The target is the ribosome-associated translation inhibitor RaiA, from candidate phyla bacteria.

Target sequence: MTIDIQGLPTRSALRTRVAKQLTEALRPLGAKPVTAKATFFAERGPGIGVRCALTVRLPYRPSVRVEHVSDTPRSAFDGSFATLERQLAKYRERLSERRRRPKKYYVAKRLLTAGLAPGEER

Starting nanobody, numbered sequentially along the chain: QVQLQESGGGLVQAGGSLKLSCTASGLTFSKYSMGWFRQIARKKREFVASISSRGGRTNYLDSVKGRFIISRDDAKNTLYLQMNSLKPEDTAVYYCAANKFFPGLTDDEYYEYWGQGTQVTVSS

A model of the two together, with the target as the first chain:
């Protein structure tokens, strides 16, 4: 697992928090290499703001990209991280639902009932 | 290799004025937000003022607003703090700090480089 943090001072408490929270959120996704990038920007425009962008690259999956703007780097990360957690939870839930389905039953039914879509090609 | 050096501290009577300077080397000064912090012995370091590298935005601790003026001279790589109407409560070590990332923020964790400090003492 690789975590890259850009746009924070090297010795900030927030950098440590970002690394810890991303590590914990990504740990349940499995043994494959997962990379995460957190980038902080001073937001341009009429107001003062900080944008935190989070990108998670999953093996053999589209990347998850989220961002949030807030008045501090901490609150920008917290908002972006909350969105990331929701997206990762939906991903984990879909994997769990696939494991609850009895794959043996579906495979055995396909073998007994020839003509399933992939099995129709002989 | 980055160095921030404060100067201009000293002893002054209440109601008086003092101008602090901070000379920077080893960084591209114009790209940094700069700030002043102060610390009384054994207390947490307190934000005093900041000035952005862009947009000319300044921010002040409420208790110094109207009395202190932060400014910068990018040609001289120098940050200033003009302190007027000084009170005994302003007695502290004053630190210069540099922050490339977030102009206007007051939390000291966002400042990457720090000077050694200069003592300001305001007598009654």
């Amino acid at each position: 697992m690789t975590i890259d943090i850009q746009g924070l001072p090297t010795r900030s408490a927030l950098r440590t928090r970002v690394a810890k929270q991303l590590t914990e959120a990504l740990r349940p996704l499995g043994a494959k290499p997962v990379t995460a990038k957190a980038t902080f920007f001073a937001e341009r425009g009429p107001g003062i703001g900080v944008r935190c962008a989070l990108t998670v690259r999953l093996p053999y999956r589209p990347s998850v990209r989220v961002e949030h703007v807030s008045d501090t780097p901490r609150s920008a990360f917290d908002g972006s991280f909350a969105t990331l957690e929701r997206q990762l939870a939906k991903y984990r839930e879909r994997l769990s639902e696939r494991r609850r389905r009895p794959k043996k039953y579906y495979v055995a039914k396909r073998l007994l009932t020839a003509g399933l879509a992939p099995g129709e090609e002989r | 290799q980055v160095q921030l050096q404060e100067s201009g501290g000293g002893l002054v009577q209440a109601g008086g004025s003092l101008k602090l300077s901070c000379t920077a080397s080893g960084l591209t000064f114009s790209k940094y937000s700069m700030g002043w912090f102060r610390q009384i012995a054994r207390k947490k370091r307190e934000f005093v003022a900041s000035i952005s590298s862009r947009g000319g935005r300044t921010n002040y601790l409420d208790s110094v607003k109207g009395r202190f003026i932060i400014s910068r001279d990018d040609a001289k790589n120098t940050l200033y703090l003009q302190m007027n109407s000084l009170k005994p409560e302003d007695t502290a070590v004053y630190y210069c700090a540099a922050n490339k990332f977030f102009p206007g923020l007051t939390d000291d964790e966002y400042y990457e480089y720090w000077g050694q400090g200069t003592q300001v003492t305001v007598s009654s």

All structures and effects described here came from computational prediction, and none was measured.

## Variant 1: F102W

According to the structural model, F102W decreased binding. In the template (the best design so far), CDR3 residue F102 lay against target L8, F40, V50 and P73. With tryptophan, the nanobody could not be placed reliably. The larger ring may have been too bulky for this hydrophobic patch.

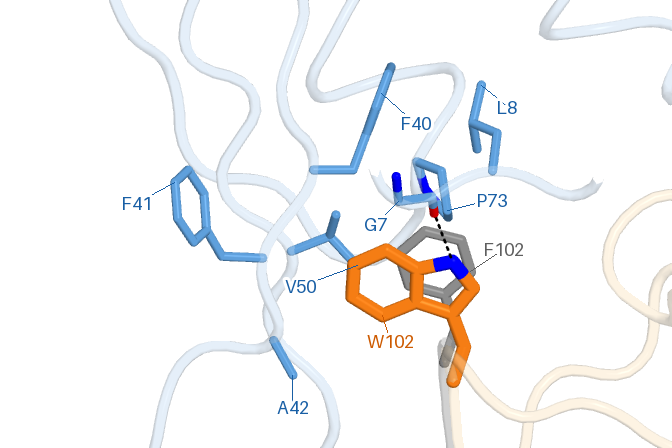
F102W near target L8, F40, V50 and P73, with the old side chain gray, the new one orange and target residues blue. Throughout, dashed lines are the polar contacts of just the one model drawn; only those that persist from model to model count as bonds in the text.

## Variant 2: R57I + E112D

Predicted binding deteriorated with R57I + E112D. R57 in CDR2 had rested on target I48, while E112 in CDR3 only grazed target T10. Both replacements were shorter, and the first also removed a positive charge. No dependable complex emerged, and either substitution could have been responsible.

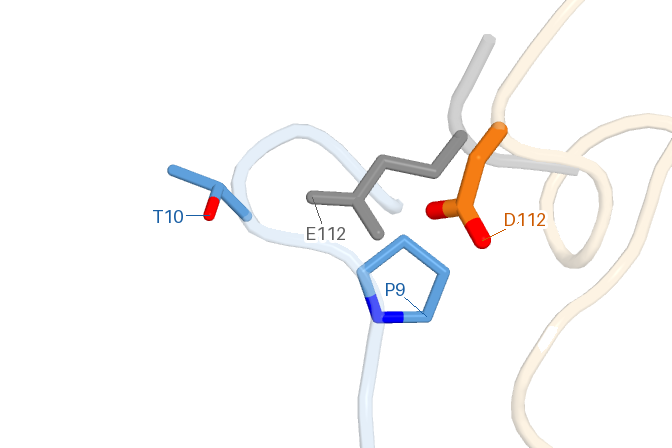
E112D beside target P9 and T10.

## Variant 3: F101S + F102Y

F101S + F102Y was expected to weaken binding. F101 had covered target G7, L8 and P9, next to the patch occupied by F102. Serine removed one ring, tyrosine added a polar hydroxyl to the other, and the binding position became uncertain. Either could have disturbed the nonpolar packing.

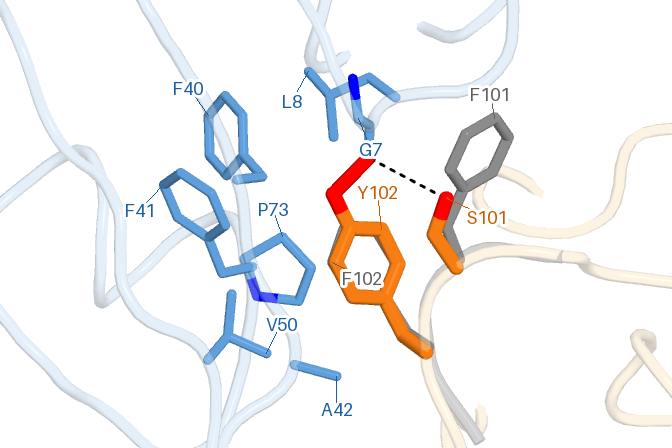
F101S + F102Y near target G7, L8, F40, V50 and P73.

## Variant 4: N99T + F102T

The model suggested that N99T + F102T raised affinity. CDR3 position 99 had no consistent target contact before or after, but the nanobody shifted. T102 sat against target I48, away from the patch F102 had occupied. F101 left target G7 and P9 for F40 and A42, and binder R45 came near the like-charged target R11.

A smaller residue at 102 may have let F101 settle into the hydrophobic patch, although the two substitutions were never tested separately. This variant became the template.

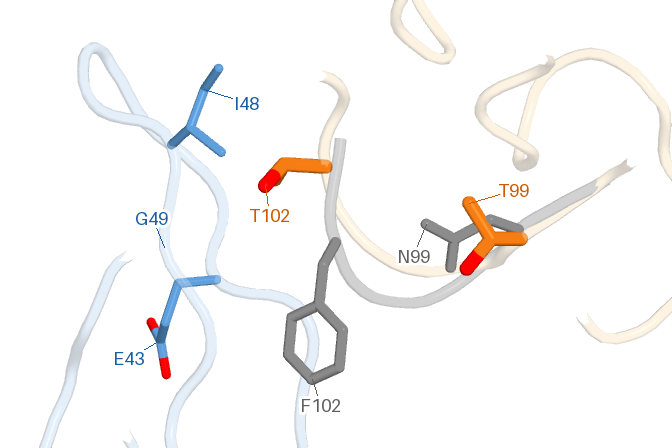
N99T + F102T near target E43, I48 and G49, with the old binder laid onto the new pose.

## Variant 5: L105T + Y111P

From what the model said, L105T + Y111P likely diminished binding sharply. In CDR3, L105 had leaned on target T72 and P73, and Y111 had brushed target P9. The variant found no convincing placement. Threonine offers less nonpolar surface and proline restricts the backbone, so lost packing and a distorted loop were both plausible.

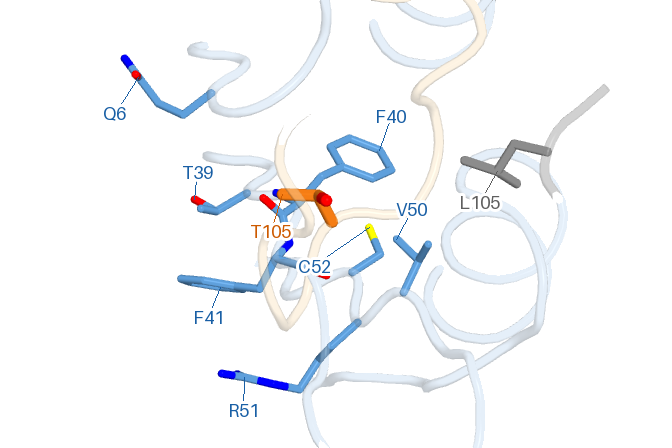
L105T laid onto the earlier design's pose, with target F40, F41 and V50.

## Variant 6: E112K

E112K was predicted to be strongly unfavorable. In the shifted template, E112 lay against target P9, but lysine left the complex poorly defined. The target is rich in arginine and lysine, so a switch to positive charge may have been unwelcome, though no salt bridge had been seen here.

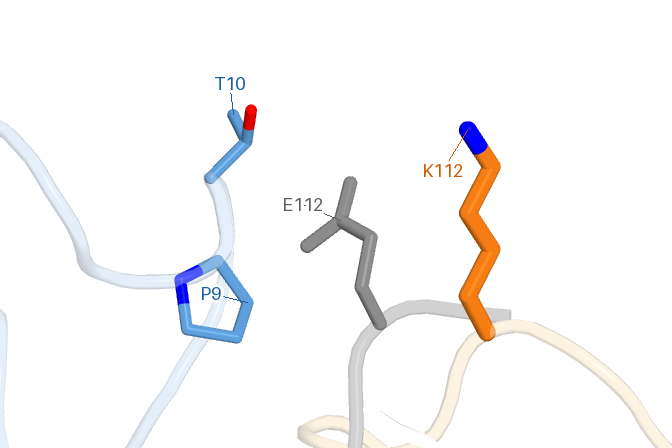
E112K beside target P9 and T10.

## Variant 7: N59S

In the structural model, N59S increased binding. Neither asparagine nor the smaller serine at this CDR2 position touched the target consistently, so the contacts did not explain the gain. N59S joined the template.

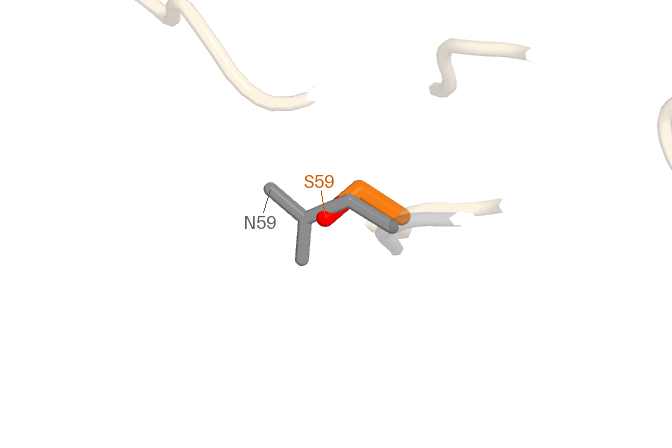
N59S, with no target residue close enough to be drawn.

## Variant 8: R57F

Relative to the template, computed binding deteriorated greatly with R57F. The arginine had still been resting on target I48, and phenylalanine gave no trustworthy pose. A ring might seem a good partner for isoleucine, but both hydrophobic replacements tried here appeared in poorer designs. Arginine's flexible reach or charged tip may have mattered.

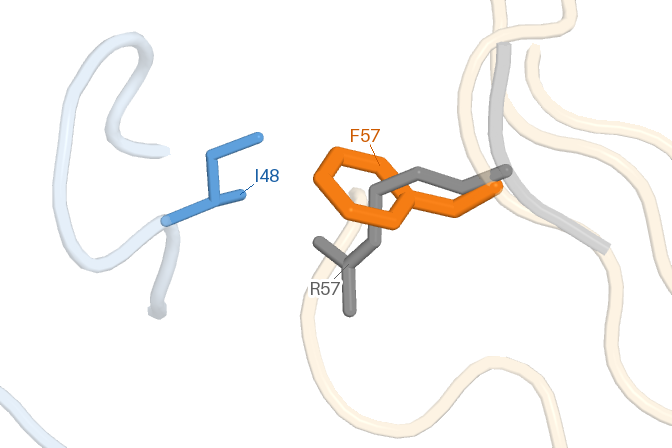
R57F laid onto the earlier design's pose, beside target I48.

## Variant 9: E109K + Y111R

The expectation for E109K + Y111R was much weaker binding. CDR3 residue E109 had touched target S12 and hydrogen-bonded to the backbone of A13, while Y111 only skimmed target P9. The variant could not be positioned with confidence. Lysine cannot accept a hydrogen bond as glutamate can, and both substitutions added positive charge near a basic target, but their effects could not be separated.

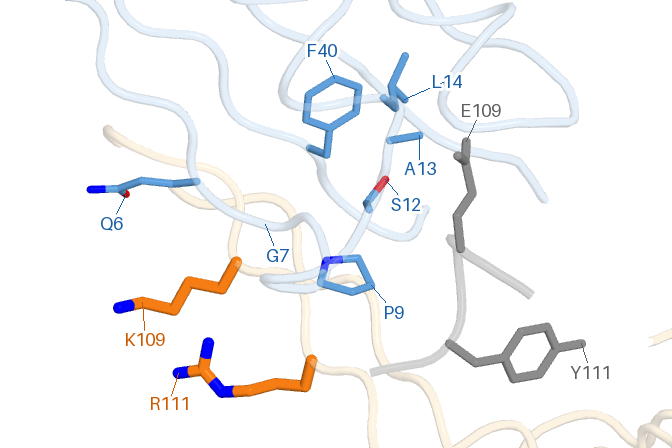
E109K + Y111R laid onto the earlier design's pose, near target P9, S12 and A13.

## Variant 10: S53R

The model suggested that S53R left affinity about where it was. S53 in CDR2 had made only glancing contact with target R44, and arginine put a like charge near that residue. Flexible side chains at the edge of an interface can often avoid each other, which may explain the tolerance. The template kept serine.

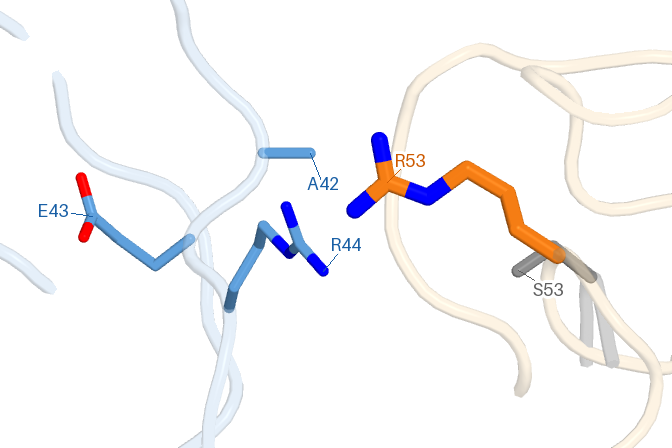
S53R near target A42, E43 and R44.

## Variant 11: Y110D

Going by the model, Y110D likely diminished binding substantially. CDR3 residue Y110 had sat against target P73, and aspartate produced no reliable arrangement. Aromatic rings pair well with proline, and a short, charged side chain probably could not replace that surface.

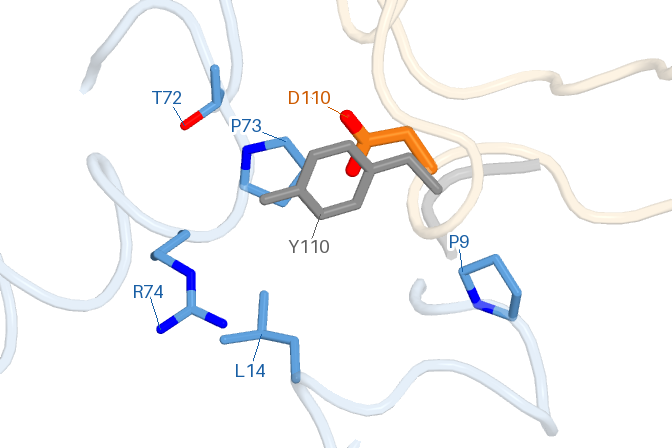
Y110D laid onto the earlier design's pose, near target T72, P73 and R74.

## Variant 12: G104L

G104L came out as favorable in the prediction. Neither glycine nor leucine made lasting target contact at this CDR3 position, but the neighbors changed. T102 gained a hydrogen bond to the backbone of target G49, and P103 settled against target G49 and V50, while F101 lost contact with target A42. Replacing flexible glycine may have steadied the loop in a shape that suited the target. G104L was carried forward.

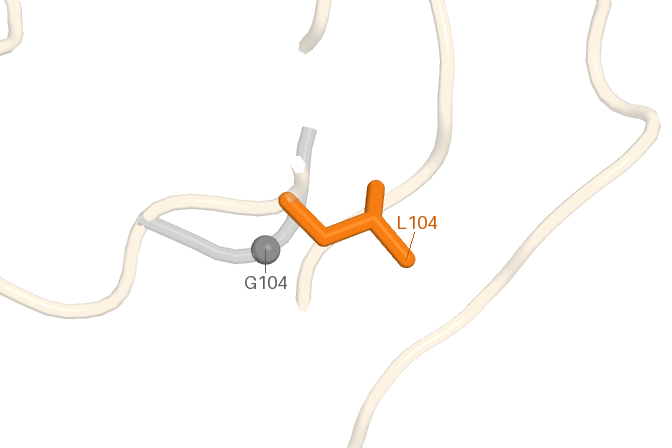
G104L, with no target residue near enough to be shown.

## Variant 13: F101H

According to the model, F101H greatly decreased binding. F101 now nestled among target F40, F41, V50 and P73, and with histidine the pose was no longer dependable. The smaller, more polar ring was probably a poor match for these hydrophobic surroundings.

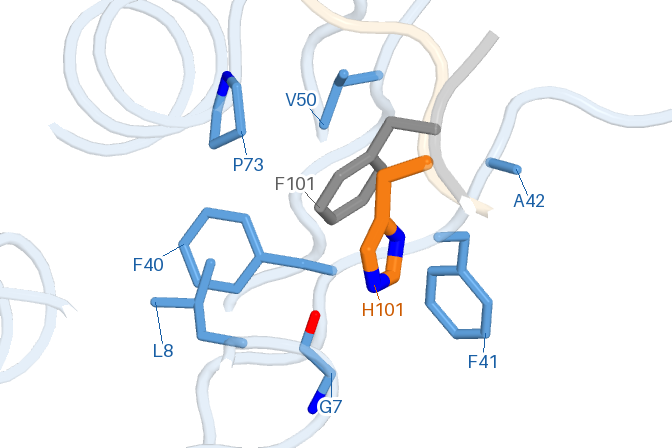
F101H laid onto the earlier design's pose, near target F40, F41, V50 and P73.

## Variant 14: Y110E

With Y110E, predicted binding fell far below the template's. The tyrosine's contact with target P73 again gave way to an uncertain complex. Glutamate's extra length over aspartate brought no rescue, consistent with a need for the ring's broad surface.

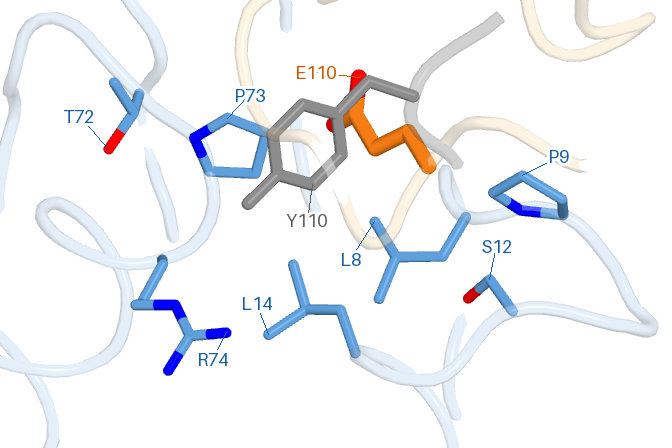
Y110E near target L14, P73 and R74.

## Variant 15: F101L + Y110V

F101L + Y110V was expected to weaken binding severely. Both rings had touched target P73, and F101 also met target F40, F41 and V50. The smaller aliphatic replacements yielded no credible placement. Hydrophobic character alone seemed insufficient for at least one of these positions.

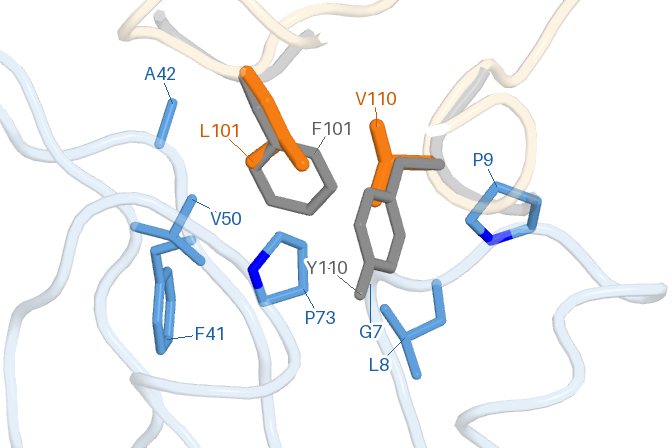
F101L + Y110V laid onto the earlier design's pose, near target F41, V50 and P73.

## Variant 16: E109D

The model put affinity much lower with E109D. E109 had lain against target S12 and A13 and hydrogen-bonded to the A13 backbone. Aspartate kept the charge, yet the nanobody had no well-defined position. Being one carbon shorter, it may have failed to reach that backbone.

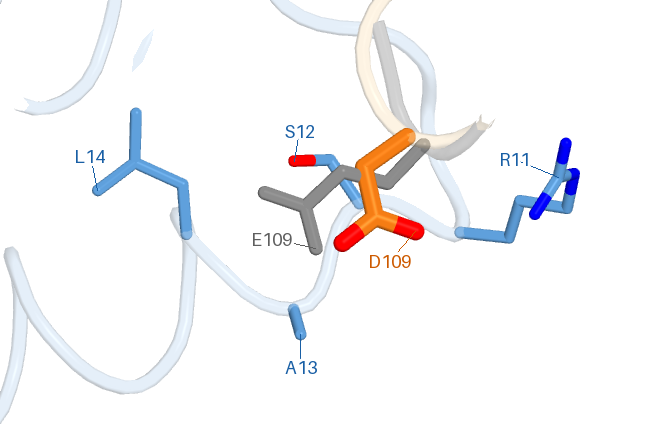
E109D laid onto the earlier design's pose, near target S12 and A13.

## The resulting design

The best design combined N59S + N99T + F102T + G104L. It was predicted to bind far better than the start, with a confidently modelled interface.

Final sequence: QVQLQESGGGLVQAGGSLKLSCTASGLTFSKYSMGWFRQIARKKREFVASISSRGGRTSYLDSVKGRFIISRDDAKNTLYLQMNSLKPEDTAVYYCAATKFTPLLTDDEYYEYWGQGTQVTVSS

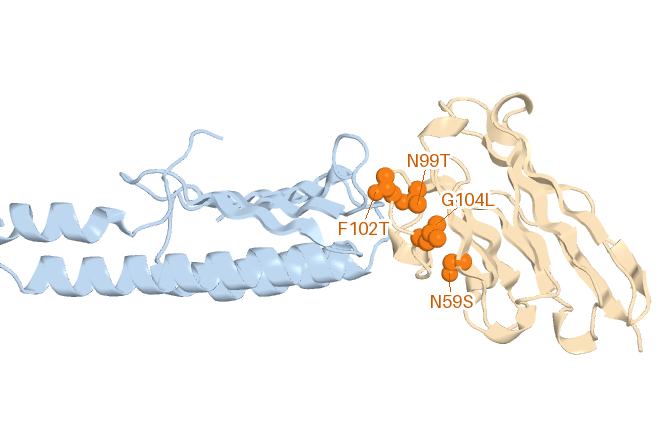
The final complex, with the target pale blue, the binder pale orange and side chains that differ from the start as orange spheres.

## What this target wants

The predictions favored an interface carried mostly by CDR3. Binder F101 filled the hydrophobic patch of target F40, F41, V50 and P73, with binder L105 and Y110 also against P73. Phenylalanine at 101 and tyrosine at 110 outperformed every design that replaced them. Binder K100 and T102 hydrogen-bonded to the backbone of target F40 and G49, respectively, and binder P103 lay along target I48, G49, V50 and D71.

Around that core, the model preferred full-length glutamate at binder 109 to reach target A13, glutamate at 112 beside target P9, and arginine at 57 against target I48. It also favored leucine at 104, serine at 59 and the threonine pair at 99 and 102, although of these only T102 consistently touched the target.

The predictions argued against tryptophan at binder 102, a polar ring at 101, acids at 110, phenylalanine at 57, and shortening or reversing the charge of the glutamates at 109 and 112.